A minibinder for a winged helix-turn-helix domain

A phenylalanine sits in a loop of our target, just ahead of a pair of lysines, offering a flat, oily ring in a neighborhood full of charges. The target is a winged helix-turn-helix domain-containing protein from the TACK group of archaea, and its partner is a helical minibinder of 69 residues.

The target sequence: MMQKKKKANVPIYKVANDILLEIMDAGEISLERLALKTGYSEYDIVKAWRSIMDDVNYIGFTEDRVFFVFKKYREEAKKDAQRLRQLREEGEEGEVMEVV

The starting binder: GPGFRERSREELREIARRYGEDEAIRSYVREALILQETLRRVQDPEYREYAWELLEEALRDLEEALRRQ

In silico complex, binder last:
């Protein structure tokens, strides 16, 4: 049985945006759980995080492999994540073109 | 002068091991470790000032939390 590769060749910025939403919503989430939730490999998640970490000053990634939102910003980050997720869902609903 | 104590990476890890059931102490240690690493990596002066201010705050909060032990 041949299994086709999944989520390969996703642009690094899409991985970064997806994991940011999940981290902000969770407040604290391990790399392992984030990989399960998003379907990305741990390697791709860390690569994407490294590409944005200098631009994201309210989230950390520790040697114990946990992403966390600094406590001062957790409530604000969660509200922002919920708003951004809602906007993403509305944009997807606004796409009325059928796949041919 | 700020009312906080600089702490090495190993000191912070030891505090987390010793007081690992205290969620606040664990969180402040994580923040301090991340911000110390940020300051080793980031060159931008504005970002460095932000990181330094947050590190001072985390270390002050950590000292207060340790006093309550």
């Amino acid at each position: 049985m041949m299994q086709k590769k999944k989520k390969a060749n996703v642009p690094i910025y899409k991985v970064a945006n997806d994991i940011l939403l999940e981290i902000m919503d969770a407040g604290e989430i391990s790399l392992e759980r984030l990989a399960l939730k998003t379907g990305y490999s741990e390697y791709d998640i860390v690569k994407a995080w490294r590409s944005i970490m200098d631009d994201v000053n309210y989230i950390g990634f520790t040697e114990d492999r946990v992403f966390f939102v600094f406590k001062k910003y957790r409530e604000e980050a969660k509200k922002d994540a919920q708003r951004l997720r809602q906007l993403r869902e509305e944009g997807e609903e606004g796409e009325v073109m059928e796949v041919v | 002068g700020p009312g906080f104590r600089e702490r090495s990476r190993e000191e912070l890890r030891e505090i987390a091991r010793r007081y690992g059931e205290d969620e606040a102490i664990r969180s402040y240690v994580r923040e301090a470790l991340i911000l110390q690493e940020t300051l080793r990596r980031v060159q931008d002066p504005e970002y460095r000032e932000y990181a330094w201010e947050l590190l001072e705050e985390a270390l002050r909060d950590l000292e207060e939390a340790l006093r309550r032990q």

Every structure and every effect on binding here is a computer's prediction, and none has been measured.

That phenylalanine is the target's Phe70. In the starting model, the binder's second helix lays Glu31, Ile34 and Leu35 against it, and the third helix adds Leu54. Around them, binder arginines pair with the target's Glu28, Asp54, Glu63 and Asp64, while binder Tyr47 and Tyr50 meet the loop at target Asn57. Each variant carries one substitution in the binder and is compared with the template, meaning the best design up to that point.

Variant 1. Tyr50Lys is predicted to impair binding severely. In the template, this tyrosine on the binder's third helix rests against target Asn57 and forms a hydrogen bond to its backbone. Lysine trades a rigid ring for a flexible, charged chain, which may hold that loop less well. The variant finds no reliable placement on the target, so we cannot say what the lysine touches. We keep the starting design.

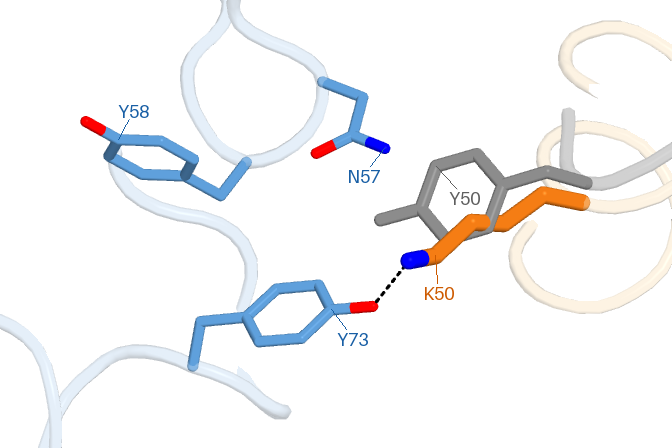
Tyr50Lys near target Asn57, Tyr58 and Tyr73, with the old side chain in gray, the new one in orange and target residues in blue. Only one of the repeated predictions is pictured each time, with dashes for its possible hydrogen bonds; some don't hold up in repeat predictions, and the text doesn't count them.

Variant 2. For Glu31Leu, on the second helix, the predicted effect is strongly negative. The binder's glutamate does two jobs: it lies against the target's Phe68 and Phe70, and it accepts a hydrogen bond from the backbone of target Lys71. Leucine could suit the rings, but its side chain cannot form a hydrogen bond, and that is a plausible reason why the complex becomes uncertain. Glutamate stays.

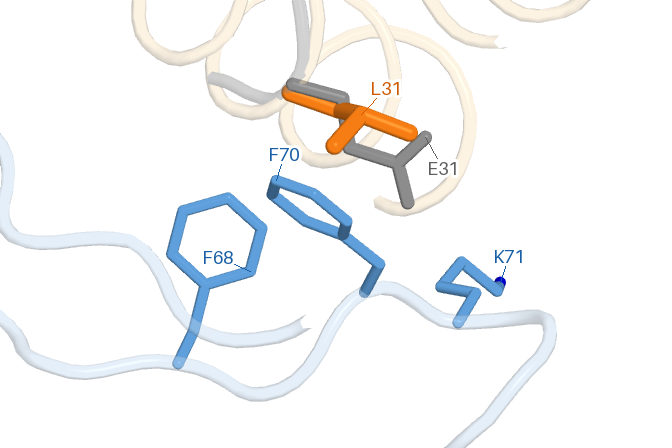
Glu31Leu, laid onto the template's pose, beside target Phe68, Phe70 and Lys71.

Variant 3. Ala16Tyr is predicted to improve binding. The alanine, on the binder's first helix, makes no consistent contact with the target. Tyrosine is much longer and forms a hydrogen bond with target Asp64, a natural pairing of hydroxyl and carboxylate. Binder Glu31 loses its contact with target Phe68, but the new bond seems to outweigh that. This variant becomes the template.

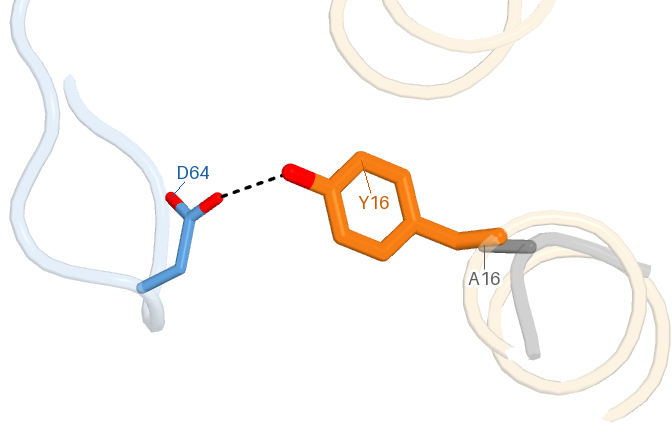
Ala16Tyr and target Asp64.

Variant 4. With Tyr47Val, the predicted effect is negative. The tyrosine, on the third helix, lies across target Asp54 and Asn57, whereas the short valine only grazes Asp54. The change also spreads: binder Tyr50 loses its hydrogen bond to the Asn57 backbone, and binder Ile34 comes away from target Phe70. Binder Glu57 settles against target Lys72, apparently too little to compensate. We keep Tyr47.

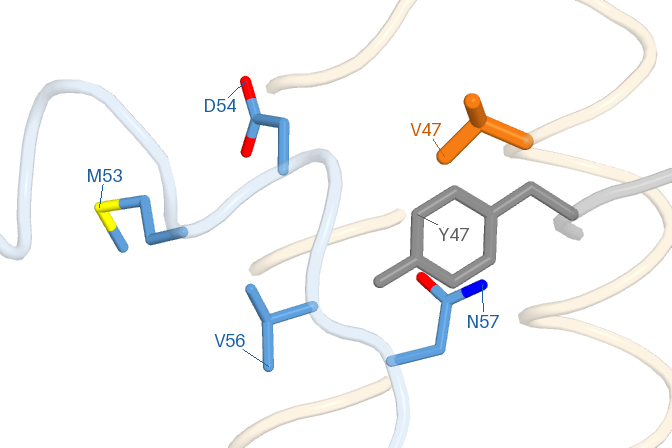
Tyr47Val among target Met53, Asp54, Val56 and Asn57.

Variant 5. Tyr50Lys, now in the template that carries Tyr16, is predicted to impair binding, though by a smaller margin than before. This time we can read the contacts. The lysine still leans on target Asn57, but the hydrogen bond to its backbone is gone. That suggests that merely touching this loop is not enough. The template is unchanged.

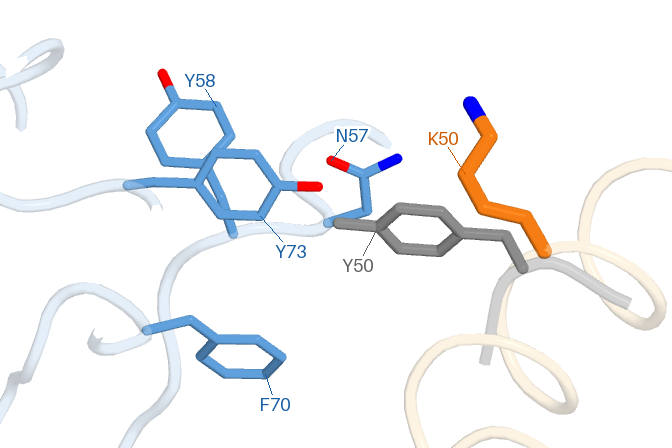
Tyr50Lys with target Asn57, Tyr58, Phe70 and Tyr73.

Variant 6. Val42Ser has a negative predicted effect. The valine sits in the loop between the binder's second and third helices and just brushes target Asp54. Serine makes no lasting contact, while elsewhere binder Tyr28 gains a hydrogen bond to target Lys71. These small changes do not explain the result; perhaps valine helps shape the binder's own loop. We leave it in place.

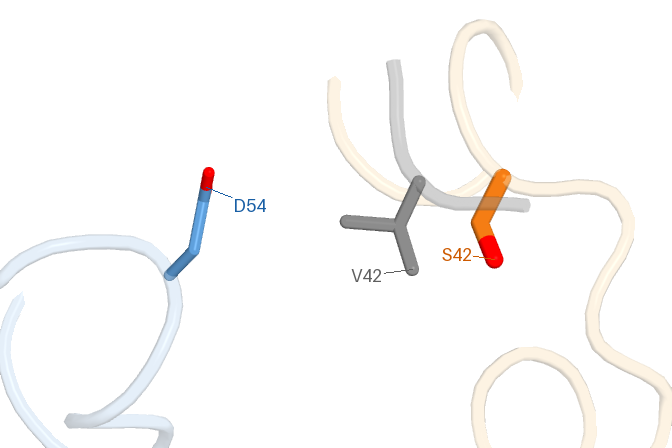
Val42Ser next to target Asp54.

Variant 7. Glu31Arg is predicted to impair binding greatly. The template's glutamate touches target Phe70 and bonds to the backbone of target Lys71. Arginine is a hydrogen bond donor, so it cannot take over as acceptor, and it would bring positive charge toward target Lys71 and Lys72. No dependable binding arrangement emerges. As with leucine, the missing acceptor is a likely cause, and the substitution is dropped.

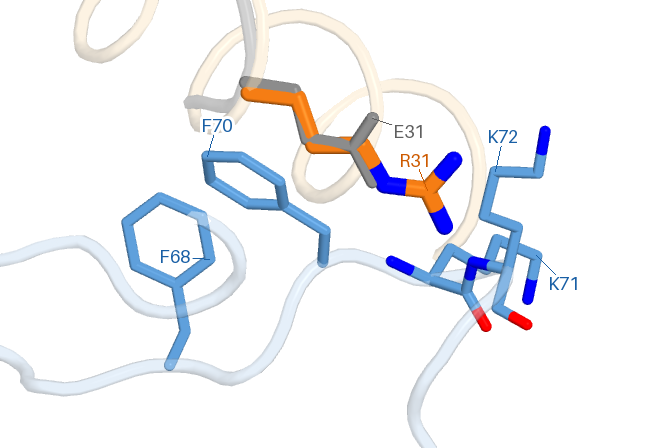
Glu31Arg, superimposed on the template's pose, with target Phe68, Phe70, Lys71 and Lys72.

Variant 8. The predicted effect of Glu57His is large and negative. This glutamate on the binder's third helix forms a salt bridge with target Lys72. Histidine is mostly neutral and offers the lysine no opposite charge. The variant's position on the target is left unresolved, so we can only infer that the charge pair helps locate this helix. Glu57 remains.

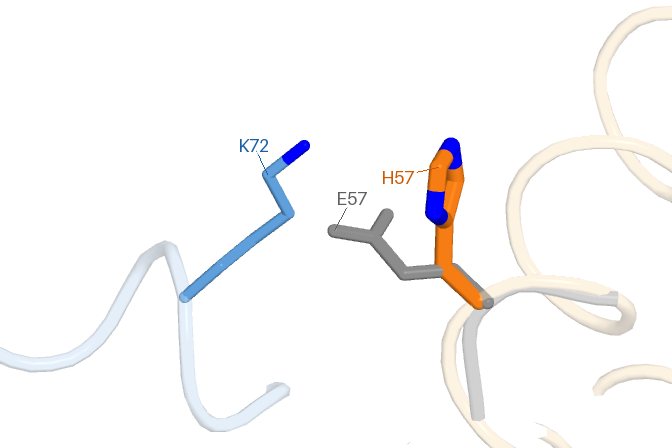
Glu57His, placed in the template's pose, facing target Lys72.

Variant 9. Tyr47Ile is predicted to impair binding. Where tyrosine sits firmly against target Asp54 and Asn57, isoleucine makes only glancing contact with them. Just as with valine, binder Tyr50 loses its hydrogen bond to the Asn57 backbone. Both branched side chains seem too short for this spot, and the ring at position 47 may also help keep its neighbor in place. The tyrosine is retained.

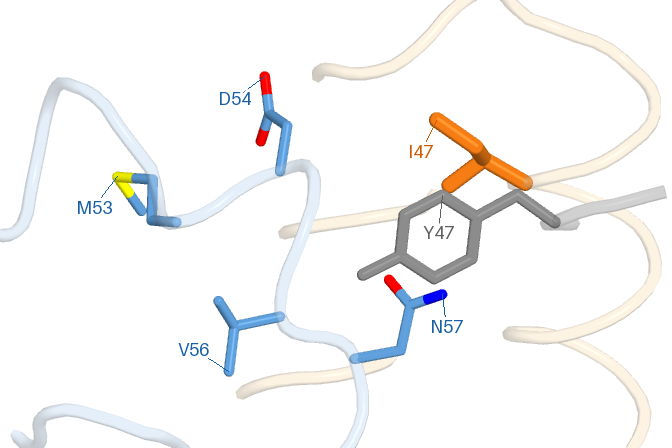
Tyr47Ile alongside target Met53, Asp54, Val56 and Asn57.

Variant 10. For Ser27Asp, the predicted effect is positive. The serine, on the second helix, hardly reaches target Lys71 and Arg74. Aspartate forms salt bridges with both and also touches target Phe68. There are costs: its negative charge lies close to target Glu28, binder Arg30 loses contact with target Val66, and binder Ile34 with Phe68. Attraction to the basic pair apparently dominates. The template now carries Tyr16 and Asp27.

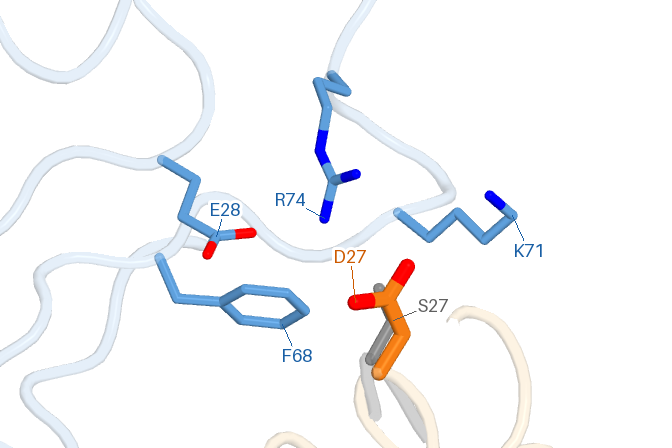
Ser27Asp amid target Glu28, Phe68, Lys71 and Arg74.

Variant 11. Tyr50Arg is predicted to impair binding. In this template the tyrosine touches target Tyr73 as well as Asn57, and still bonds to the Asn57 backbone. Arginine gives up Asn57 for a hydrogen bond to Tyr73, and the wider interface shifts. Binder Arg26 gains a salt bridge with target Glu28, and binder Tyr28 meets target Lys71. But binder Tyr16 loses its bond to target Asp64, and binder Asp27 and Leu54 leave target Phe68 and Phe70, respectively. The new contacts seem a poor exchange, and we stay with Tyr50.

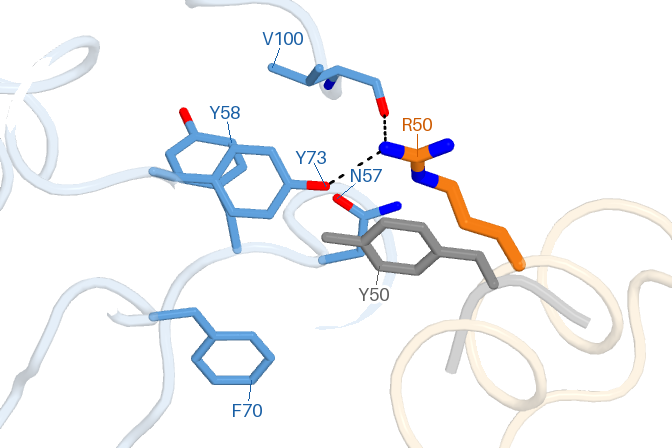
Tyr50Arg with target Asn57, Tyr58, Phe70, Tyr73 and Val100.

Variant 12. Arg41Gln has a strongly negative predicted effect. The arginine, at the end of the binder's second helix, lies along target Asp54 and forms a salt bridge with it. Glutamine is polar too, but shorter and uncharged. The resulting complex is too uncertain to interpret, though the lost charge pair is the obvious suspect. We keep the arginine.

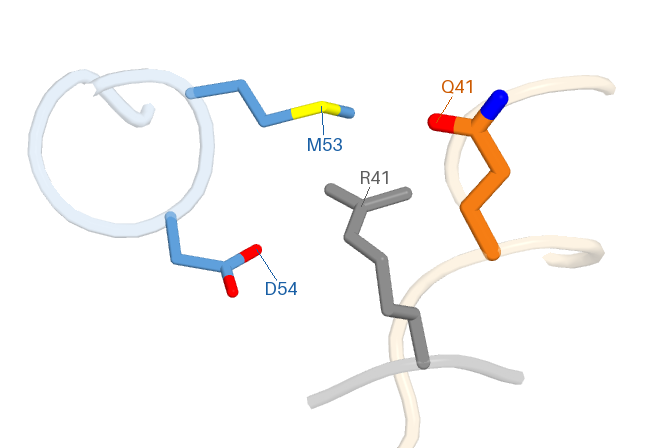
Arg41Gln near target Met53 and Asp54.

Variant 13. Leu35Lys is predicted to impair binding sharply. The leucine, in the middle of the second helix, presses against target Phe70. Lysine would put a charge where a compact hydrocarbon covers the ring, and removing water from a charge is costly. That may be why the binder no longer docks convincingly. Leucine stays in the template.

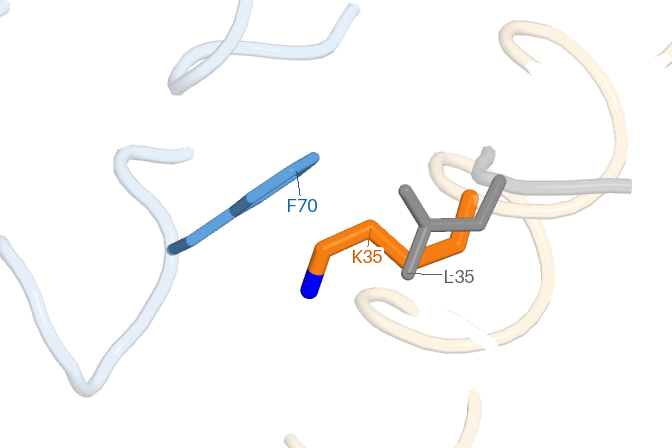
Leu35Lys, overlaid on the template's pose, beside target Phe70.

Variant 14. With Glu31Tyr, the predicted effect is heavily negative. Here the glutamate lies against target Phe68 and Phe70 and keeps its bond to the backbone of target Lys71. A ring might seem a good neighbor for phenylalanines, but no trustworthy complex results. Leucine, arginine and tyrosine differ widely, yet all lack a carboxylate, which suggests that this group is what the position needs. Glu31 is kept.

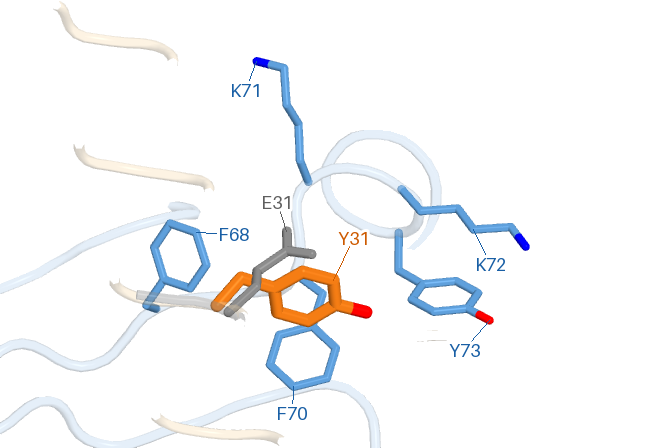
Glu31Tyr, set into the template's pose, with target Phe68, Phe70, Lys71, Lys72 and Tyr73.

Variant 15. Arg41Trp is predicted to impair binding by a wide margin. The substitution removes the salt bridge to target Asp54 and puts a bulky, neutral ring system in its place. Once more the binder has no well-defined position. Since neither glutamine nor tryptophan stands in for arginine, positive charge with a long reach is probably what counts. The template stands.

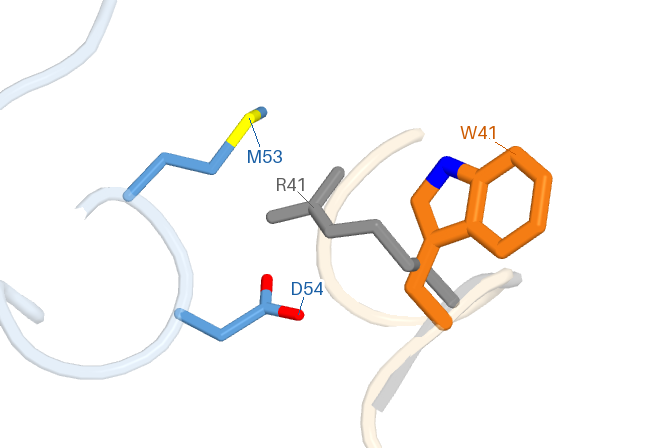
Arg41Trp, shown in the template's pose, by target Met53 and Asp54.

Variant 16. The predicted effect of Tyr50His is strongly negative. Histidine still touches target Asn57 and even forms a hydrogen bond with it, but the tyrosine's bond to the backbone and its contact with target Tyr73 are gone. Binder Asp27 also loses target Phe68 and its salt bridge with target Lys71, while binder Ile34 regains Phe68. Tyrosine's hold on the backbone, which no replacement reproduces, appears to matter, although the contacts do not fully explain so large a drop. We keep Tyr50.

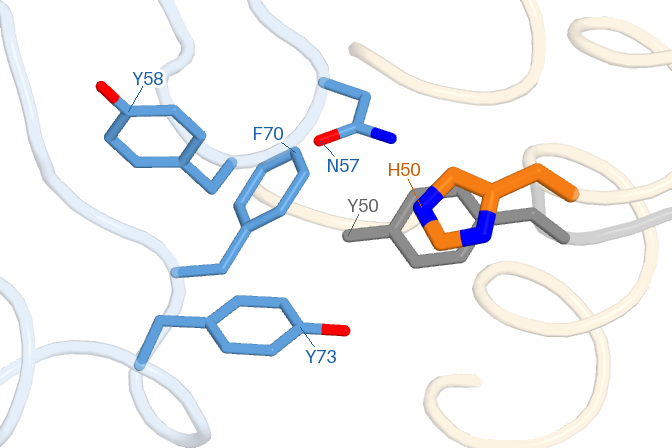
Tyr50His among target Asn57, Tyr58, Phe70 and Tyr73.

Variant 17. Ile34His is predicted to improve binding greatly. The isoleucine, on the second helix, touches target Gly60 and Phe70. Histidine keeps both, adds target Phe68, and forms a hydrogen bond to the backbone of target Phe61. Its flat, polar ring seems well suited to a spot where aromatic side chains adjoin a strand's backbone. Elsewhere, binder Arg13, Tyr16 and Arg30 settle against target Glu63, Asp64 and Val66, respectively, while binder Asp27 leaves target Phe68 and Arg30 leaves target Thr62. This variant becomes the template.

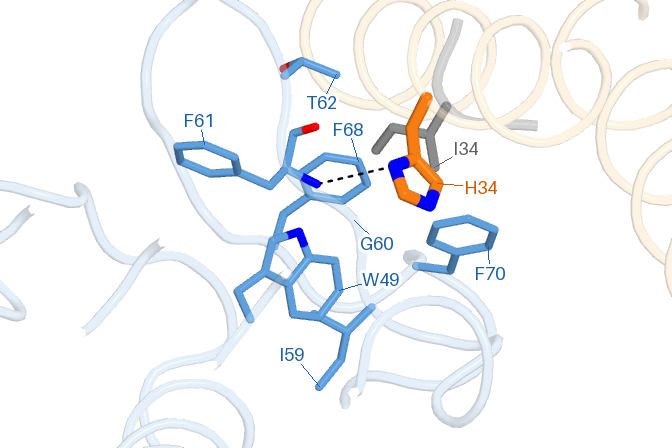
Ile34His with target Trp49, Ile59, Gly60, Phe61, Thr62, Phe68 and Phe70.

The best design overall combines Ala16Tyr, Ser27Asp and Ile34His. Its modelled interface is confident, and it is predicted to bind far better than the starting design.

The final binder: GPGFRERSREELREIYRRYGEDEAIRDYVREALHLQETLRRVQDPEYREYAWELLEEALRDLEEALRRQ

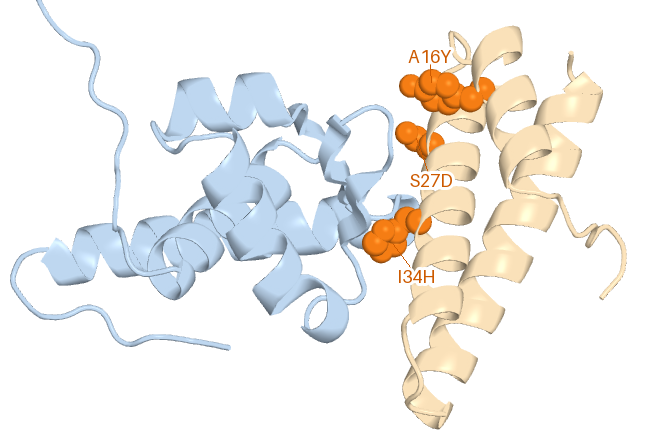
The whole final complex, with the target in pale blue, the binder in pale orange and the side chains that differ from the start as orange spheres.

So what does this target want from a binder? At the center, the predictions favor covering target Phe70 with leucines, as binder positions 35 and 54 do, and with side chains that can both lie against the rings and bond to the target's backbone: glutamate at 31 for Lys71, and histidine at 34 for Phe61. At the target's Asn57 loop they favor tyrosines at binder positions 47 and 50, the latter bonding to the backbone.

Around the rim, they favor complementary partners: aspartate at binder position 27 for target Lys71 and Arg74, glutamate at 57 for Lys72, arginine at 41 for Asp54, and tyrosine at 16 for Asp64. Binder Arg13 and Arg30 also pair with target acids, though neither is tested by substitution. The predictions argue against neutralizing positions 41 or 57, putting lysine at 35, shrinking the side chains at 42 or 47, and replacing Glu31 or Tyr50 with residues that give up their bonds to the target's backbone.